Designing a minibinder against a bacterial DUF177 domain-containing protein

The target is a bacterial DUF177 domain-containing protein.

Target sequence: MKLLSPYLIKFSGLREGMHIYNYELGNKFFKNFDYYDFLDAKLFAKLELEKQSTLLNLKFTFYGEIEVQCDVSMENFTLDMKTDHSVVVKFKDDIISTDDKVIFLPAASHSIDVSHLIYESIILAVPQKKVHPGIENGSLKSDIVKKLEALKPKKNFKEKTDPRWDKLKDLL

Starting binder sequence: SEELPKIQKELYKTRFRLSRILYQLVMRGGDKKVIEELKKIIKELNEIIIELRPIMKIVYRNQ

Predicted starting complex, target first:
């Protein structure tokens, strides 16, 4: 954990109830977690921390843009990000959870570093396959898109050498 | 054709679980040797995920 000061929340001094924190997240933030899948990032996080007597409820809301490479066309494009994630923080010794909705901290904890939780929440929301919207819905009519469709191999069907597949084209 | 995307998905899940374990060990002041070895394992996993991306792009182009 190397991102400390603004992401470290000393919750023991907070009144019970709702507290709001806002964060701006750029490339430097993700570099600290050795994450380089974004070509660029301009994201904002809103944390709604609800302090209760025995737990914290954390609700993160994320919005902004990331620049990624299209997995089909290899063109760079901007992907809009809008997502949320909730985590319950409980205080109990000798428990570790891999559940994405619950974490356990020591019973004597007085602070929490939310930078790792912010990172994880964003990474969970990134699509595994990233495709330029113009390609997916047919709105991008560039020569590049047509050129890539011409390069797609149909060898799996032709290697079977079965003419029945040609008839299926008419039904689709 | 579905095996590589399936494997990629499992690598992402494993990275998340290891990362969550690391986070909680650090916050508990856990054994420093265990923490450092886990950081090393996560770094190696990230390298594998990165090295897999060019292969995945070939797979996705063929779909």
């Amino acid at each position: 954990m190397k991102l400390l000061s603004p992401y470290l929340i000393k919750f023991s001094g907070l009144r019970e109830g709702m507290h709001i924190y806002n964060y701006e997240l750029g490339n430097k933030f993700f570099k600290n977690f050795d994450y380089y899948d974004f070509l660029d990032a301009k994201l904002f996080a809103k944390l709604e921390l609800e302090k209760q007597s025995t737990l914290l409820n954390l609700k993160f809301t994320f919005y902004g843009e990331i620049e990624v490479q299209c997995d089909v066309s290899m063109e760079n494009f901007t992907l809009d990000m809008k997502t949320d994630h909730s985590v319950v923080v409980k205080f109990k010794d000798d428990i570790i959870s891999t559940d994405d909705k619950v974490i356990f901290l020591p019973a004597a904890s007085h602070s929490i570093d939310v930078s790792h939780l912010i990172y994880e929440s964003i990474i969970l929301a990134v699509p595994q396959k990233k495709v330029h919207p113009g390609i997916e819905n047919g709105s991008l009519k560039s020569d590049i898109v047509k050129k890539l469709e011409a390069l797609k191999p149909k060898k799996n069907f032709k290697e079977k050498t079965d003419p029945r597949w040609d008839k299926l084209k008419d039904l689709l | 054709s579905e095996e590589l995307p399936k494997i990629q998905k499992e690598l992402y899940k494993t990275r998340f679980r290891l990362s969550r374990i690391l986070y909680q060990l650090v916050m508990r002041g856990g054994d420093k040797k265990v923490i450092e070895e886990l950081k090393k394992i996560i770094k190696e996993l990230n390298e594998i995920i990165i090295e897999l991306r060019p292969i995945m792009k070939i797979v996705y182009r063929n779909q």

All structures and binding outcomes here are computed predictions, not measurements.

The first variant changes the binder at two places, R17K and L52F. Arg17, in helix 1, rests against target Thr98, while Leu52, in helix 2, has no lasting target contact. Predicted affinity is higher, and this variant replaces the starting design as the reference. Lys17 keeps the Thr98 contact and Phe52 stays off the target. Binder Arg15 and Ile50 now reach target Tyr35 and Tyr36, so the benefit may be indirect.

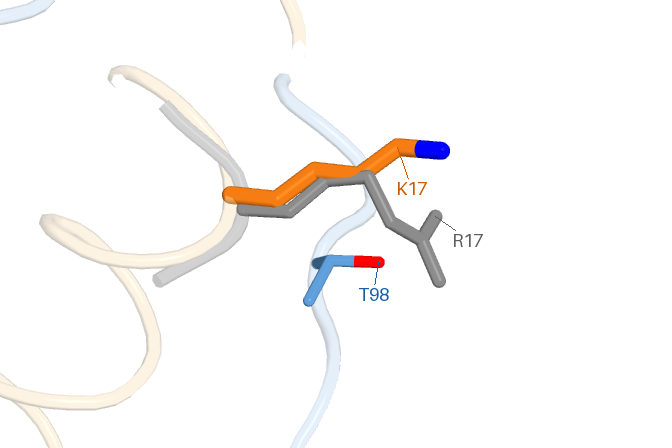
R17K beside target Thr98, with the old side chain gray, the new one orange and target residues blue. Here and below, any dashes link polar atoms that lie close in one sampled model; a bond that most other predictions lack is treated as absent in the text.

Next come L25M and R28A in helix 1. Leu25 lies against target Ile96, and Arg28 hydrogen-bonds to the backbone of target Lys92, Ile95 and Phe104 while touching Pro106. The variant ranks about level with the reference, which stays. Met25 only grazes Ile96, and Ala28 keeps just the Pro106 contact. The arginine's hydrogen bonds look dispensable, though new contacts, such as binder Ile21 with target Ile96, may compensate.

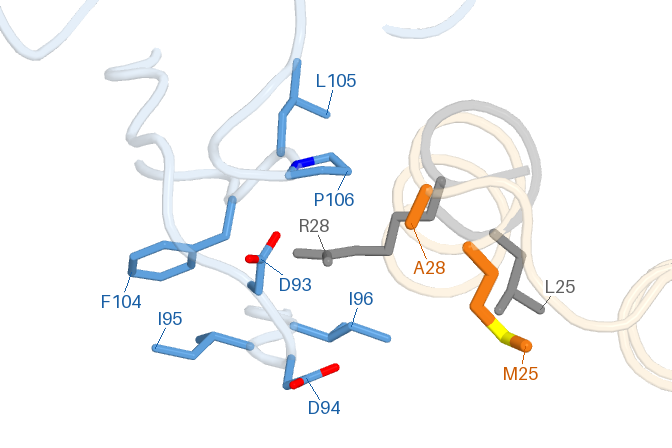
R28A and L25M near target Ile95, Ile96, Phe104 and Pro106.

Y60R replaces a helix 2 tyrosine that lies against target Asp71 and Lys129. The modelled interaction gets weaker, and Tyr60 is retained. Arg60 forms a salt bridge with Asp71, but it also sits near the like charge of target Lys130, and the binder shifts. A neutral ring probably suits this patch of mixed charges better.

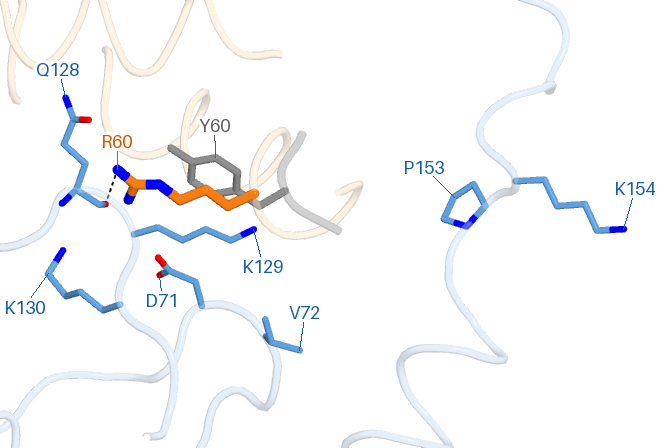
Y60R among target Asp71, Gln128, Lys129 and Lys130.

The neighboring mutation R61G removes a side chain that contacts target Val72. This variant underperforms in silico and is dropped. Gly61 hardly reaches Val72, the binder moves, and its Tyr60 loses target Asp71. Lost packing and glycine's tendency to loosen a helix are both plausible causes.

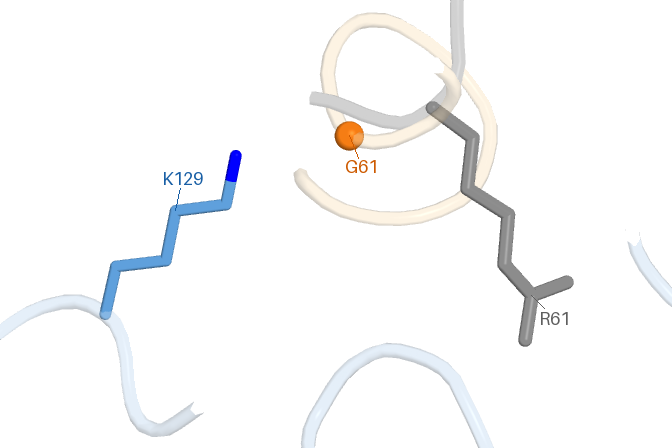
R61G near target Lys129, with the old binder laid onto the new pose.

L11Q alters a helix 1 leucine that has no stable contact with the target. The result is a better predicted binder and becomes the reference. Gln11 makes no stable contact either, but the binder repositions, and its Tyr60 and Gln63 hydrogen-bond to target Gln128 and Lys129. Any benefit seems to act through the overall fit.

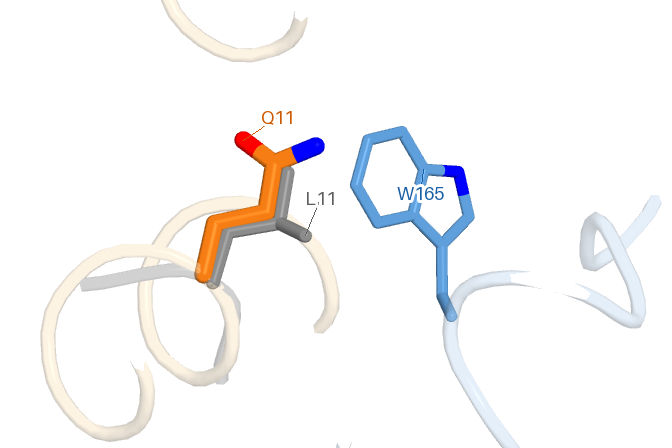
L11Q near target Trp165, with the old binder laid onto the new pose.

K13E reverses the charge at another helix 1 position without a regular target partner. It ranks higher and is carried forward. Glu13 also stays clear of the target. Binder Ser19 and Asn46 gain packing on target Glu120 and Asp34, while binder Lys57 loses its salt bridge to target Asp71. These exchanges do not clearly explain the gain.

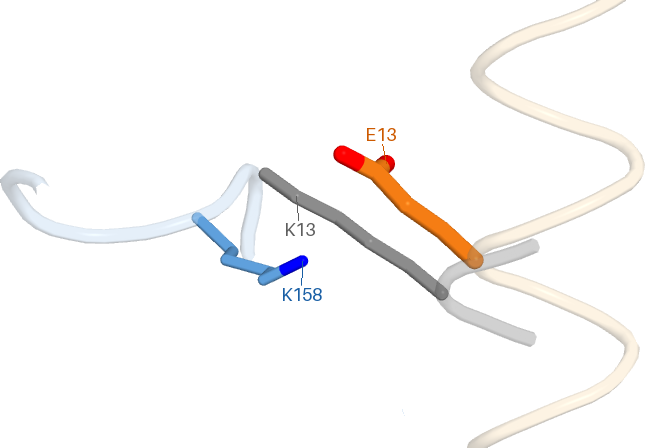
K13E near target Lys158.

The next variant pairs Q8H with R15K in helix 1. Gln8 packs against and hydrogen-bonds to target Gln128, while Arg15 touches target Tyr35 and forms a salt bridge with Asp37. Predicted affinity is much lower, so neither is kept. In a shifted pose, His8 merely brushes Gln128 and Lys15 brushes target Tyr119. Losing both polar anchors may be the cause, but their effects cannot be separated.

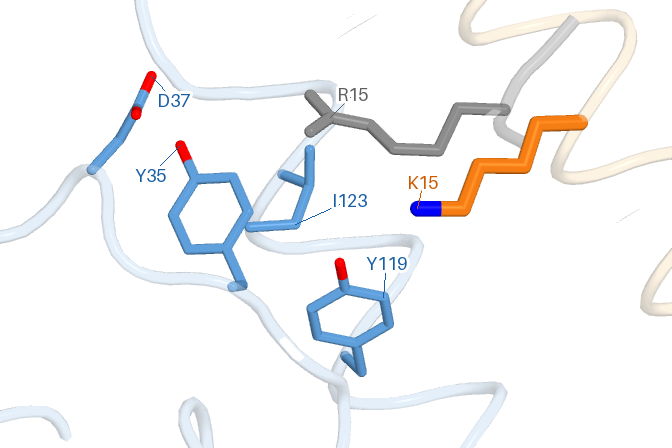
R15K among target Tyr35, Asp37, Tyr119 and Ile123.

Another variant combines Q8H with K39E, changing the partner of target Gln128 and a helix 2 lysine that touches target Met1. It underperforms by a wide margin and is discarded. Neither new residue holds a target contact, and binder Pro5 loses its backbone hydrogen bond to Gln128. A looser hold on Gln128 is a possible reason, though the charge reversal may contribute.

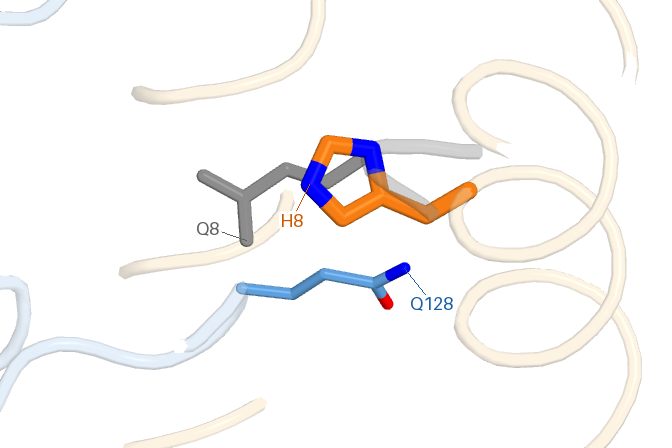
Q8H beside target Gln128.

Q8H is then tried with Y12L and R28M. Gln8 and Tyr12 both contact target Gln128, and Arg28 hydrogen-bonds to the backbone of target Ile95 and touches Pro106. The modelled interaction gets far weaker, leaving the reference in place. His8 and Leu12 still reach Gln128, and Met28 lies on target Ile96 and Pro106. However, the replaced residues' hydrogen bonds disappear, as does the one from binder Ser19 to target Glu120, and the new packing apparently cannot compensate.

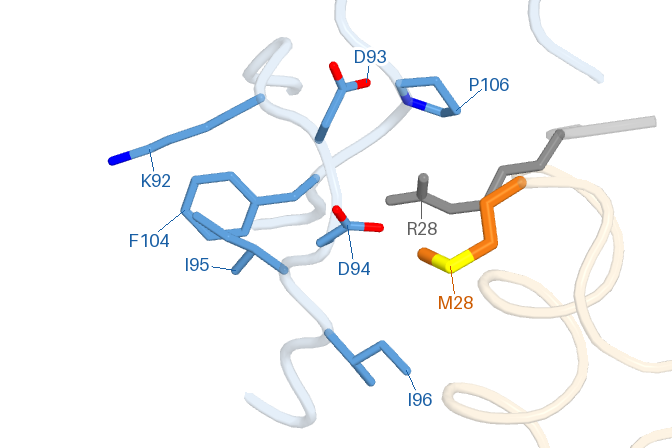
R28M near target Ile95, Ile96 and Pro106.

Q24A and N46H affect one helix each. Gln24 packs against target Ile96 and Ile103 and hydrogen-bonds to the Ser97 backbone; Asn46 hydrogen-bonds to the backbone of target Phe33 and Asp34. The variant is a poorer predicted binder and is set aside. The pose changes, with Ala24 keeping only Ile96 and His46 skimming target Asp34, Tyr36 and Asp37. Side-chain amides pair well with exposed backbone, so either loss could matter.

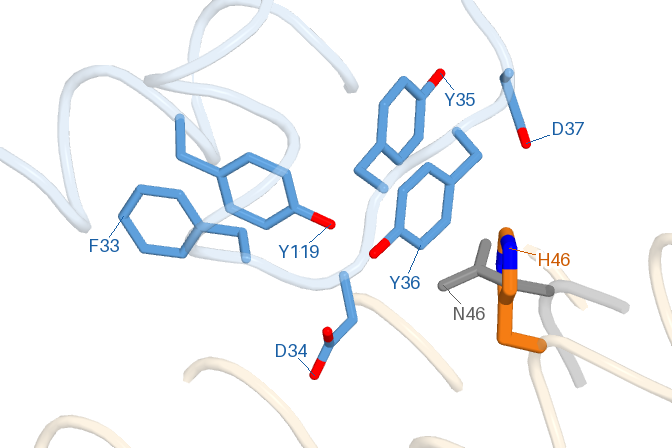
N46H near target Phe33, Asp34, Tyr36 and Asp37.

The following variant carries Q8P, F16I and I41V. Gln8 bonds to target Gln128, Phe16 in helix 1 covers target Asp100, Glu120 and Leu124, and Ile41 in helix 2 has no consistent partner. It ranks much lower and is not adopted. The binder shifts: Pro8 loses Gln128, Ile16 sits on target Ile123 and Leu124, and Val41 meets target Leu168. Proline can disrupt a helix and isoleucine offers less surface than phenylalanine, so both are suspects.

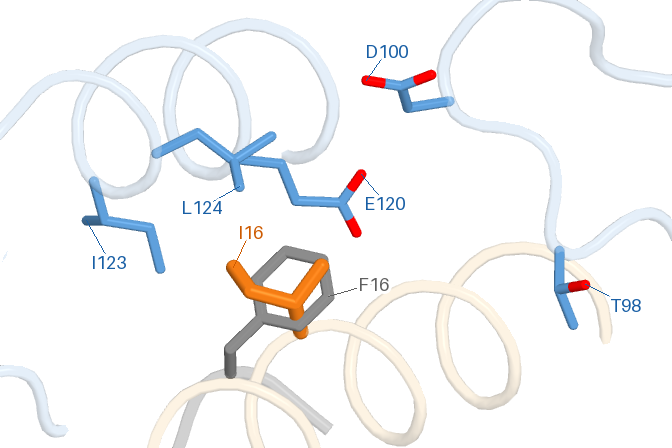
F16I near target Asp100, Glu120, Ile123 and Leu124.

I21R and Q24I lie a turn apart in helix 1. Ile21 touches target Thr98, and Gln24 engages target Ile96, Ile103 and the Ser97 backbone. Predicted affinity falls sharply, and the reference stands. Neither replacement maintains a target contact. Isoleucine, like alanine earlier, cannot make the glutamine's hydrogen bond, which suggests that it matters, although neither variant changes position 24 alone.

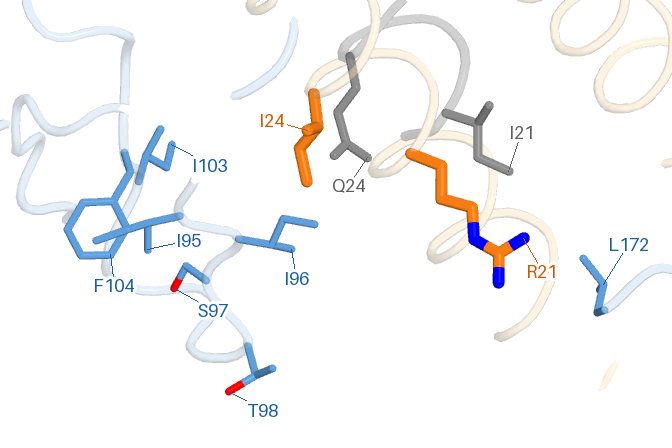
Q24I and I21R near target Ile96, Ser97, Thr98 and Ile103.

R15V, K17R and S19G come together in helix 1. Arg15 contacts target Tyr35 and Asp37, Lys17 touches target Thr98, and Ser19 hydrogen-bonds to target His116 and Glu120. Predicted affinity is essentially unchanged, as is the reference. Val15 and Gly19 lose their partners, and Arg17 barely reaches Thr98. The binder resettles with its Lys9 and Tyr12 on target Leu124 and Ile123, so nonpolar packing may be replacing the polar contacts.

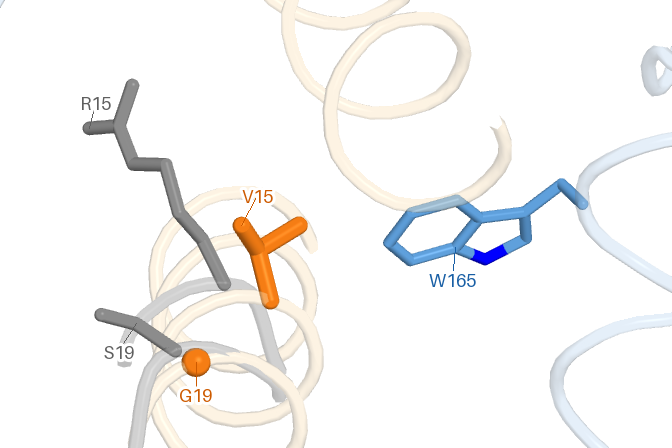
R15V and S19G near target Trp165, with the old binder laid onto the new pose.

The next combination is R15K, S19M and R28M. Arg15 pairs with target Asp37 and touches Tyr35, Ser19 bonds to target His116 and Glu120, and Arg28 meets target Ile95 and Pro106. This variant outperforms the reference in silico and takes its place. In a new pose, Lys15 hydrogen-bonds to target Tyr119, Met19 packs against target Phe33 and Tyr119, and Met28 rests on target Asp94 and Ile96. Binder Phe16 also gains Tyr119. Flexible methionine suits aromatic surfaces, and covering this one may drive the gain, though no mutation is tested alone.

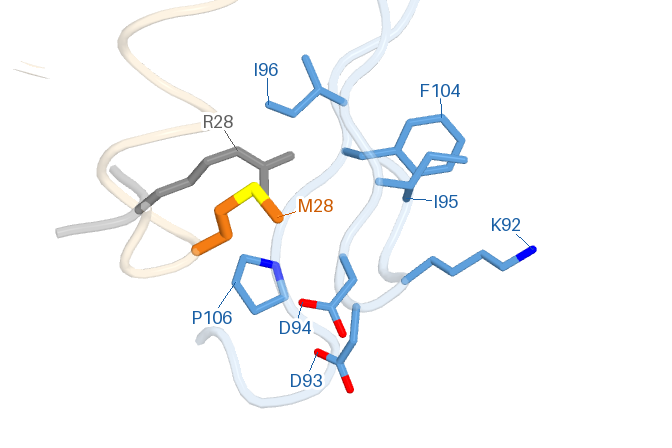
R28M near target Asp94, Ile95, Ile96 and Pro106.

Y23I is paired with N46D. Tyr23, in helix 1, spans target Leu105, Ile112, Asp113 and His116 and hydrogen-bonds to the Asp113 backbone; Asn46 now only grazes target Asp34. The variant is a much poorer predicted binder and is dropped. Ile23 retains only His116, and Asp46 has no partner. The lost ring and hydroxyl are the likelier cause, although acidic Asp46 may also be unwelcome near Asp34.

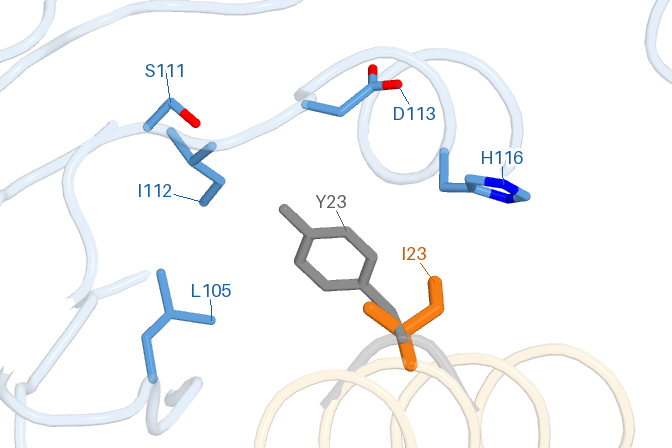
Y23I near target Leu105, Ile112, Asp113 and His116.

R61P changes an arginine that by now hydrogen-bonds to the backbone of target Cys70 and Asp71 and lies on Val72 and Met74. The modelled interaction gets much weaker, so Arg61 stays. Pro61 makes none of these contacts, and the binder shifts. Together with the glycine result, this suggests that the site needs a long side chain, an intact helix, or both.

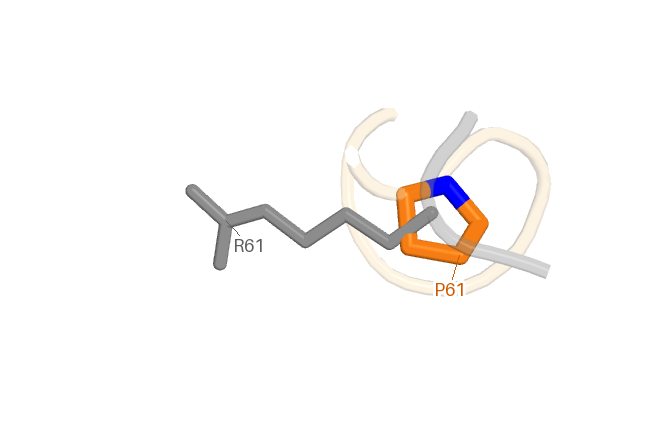
R61P, with the old binder laid onto the new pose and no target residue close enough to draw.

Q8H and Y12L are now applied to the current reference, where Gln8 scarcely touches target Gln128 and Tyr12 contacts target Tyr35, Ile123 and Gln128. The pair ranks higher and is carried forward. His8 hydrogen-bonds to Gln128, Leu12 packs against Ile123, and binder Lys9 gains Gln128. This sequence differs from the much weaker Q8H, Y12L, R28M variant only by R15K and S19M. Those mutations probably favor a pose in which Gln8 has little to lose and histidine can reach its partner.

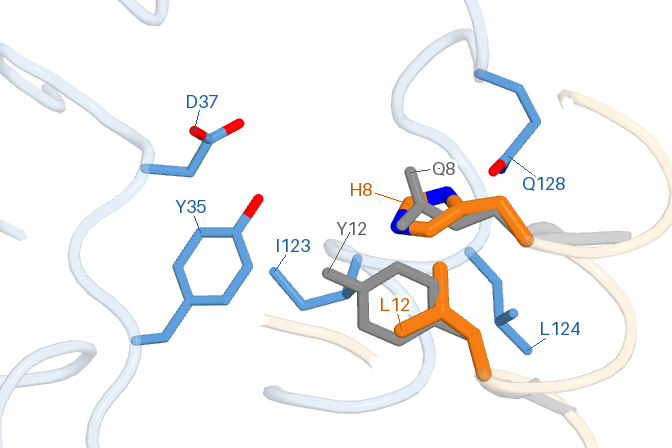
Y12L and Q8H near target Tyr35, Ile123 and Gln128.

K17H replaces a lysine at the edge of contact with target Thr98. Predicted affinity is lower, and Lys17 is retained. His17 does pack against Thr98, but binder Lys15 and Met19 lose target Tyr119, and Met19 also loses target Phe33. The local gain seems to cost more valuable contacts on the aromatic patch.

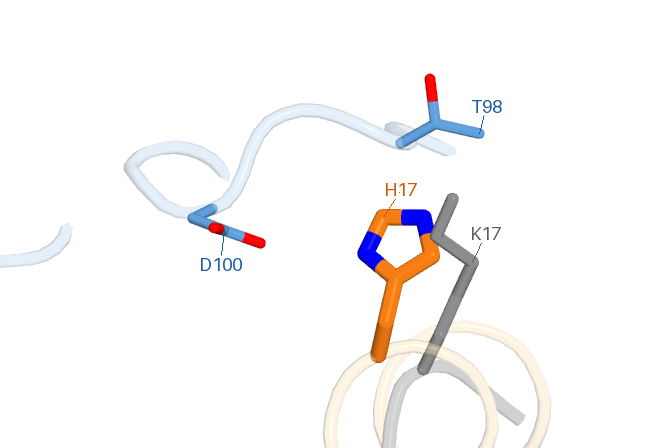
K17H beside target Thr98 and Asp100.

V34T adds a hydroxyl at a helix 2 position with no sustained target contact. The variant performs about equally in silico, and the reference is kept. Thr34 also stays off the target, as might be expected for a swap of similar shape outside the interface.

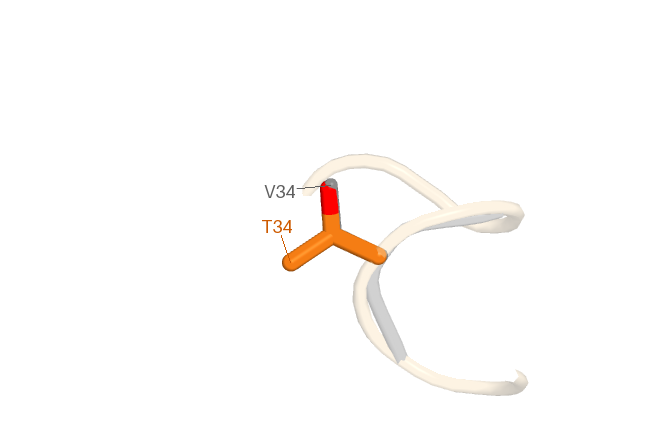
V34T, with the old binder laid onto the new pose and no target residue close enough to draw.

The best design overall carries Q8H, L11Q, Y12L, K13E, R15K, R17K, S19M, R28M and L52F. It is a far better predicted binder than the starting design, and its interface is modelled with confidence.

Final binder sequence: SEELPKIHKEQLETKFKLMRILYQLVMMGGDKKVIEELKKIIKELNEIIIEFRPIMKIVYRNQ

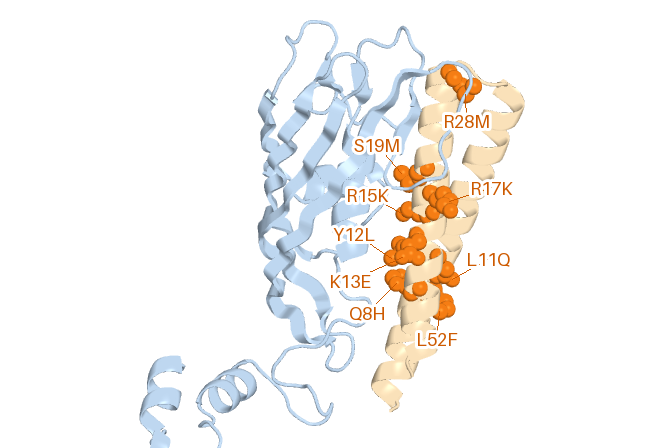
The whole final complex, with the target pale blue, the binder pale orange and side chains that differ from the start as orange spheres.

For this target, the predictions favor a first helix with nonpolar side chains, binder Leu12, Phe16 and Met19, covering the patch formed by target Phe33, Tyr119, Ile123 and Leu124. Polar partners border it: binder His8 bonds to target Gln128, binder Lys15 to target Tyr119, and binder Arg20, never varied, forms a salt bridge with target Glu120. Farther along, the favored residues both pack and hydrogen-bond to target backbone, with binder Tyr23 at target Asp113 and binder Gln24 at target Ser97 and Phe104. Binder Ile21, Leu25 and Met28 surround target Ile96, though positions 25 and 28 appear tolerant. In helix 2, the predictions favor a neutral aromatic residue at 60, between target Asp71 and Lys129, and arginine at 61, along target Cys70 to Met74.

The predictions disfavor glycine or proline at binder position 61, positive charge at 60 and histidine at 17, as well as combinations that remove Phe16, Tyr23 or Gln24. They favor His8 and Leu12 only alongside Lys15 and Met19, so a mutation is best judged in the sequence and pose that will carry it.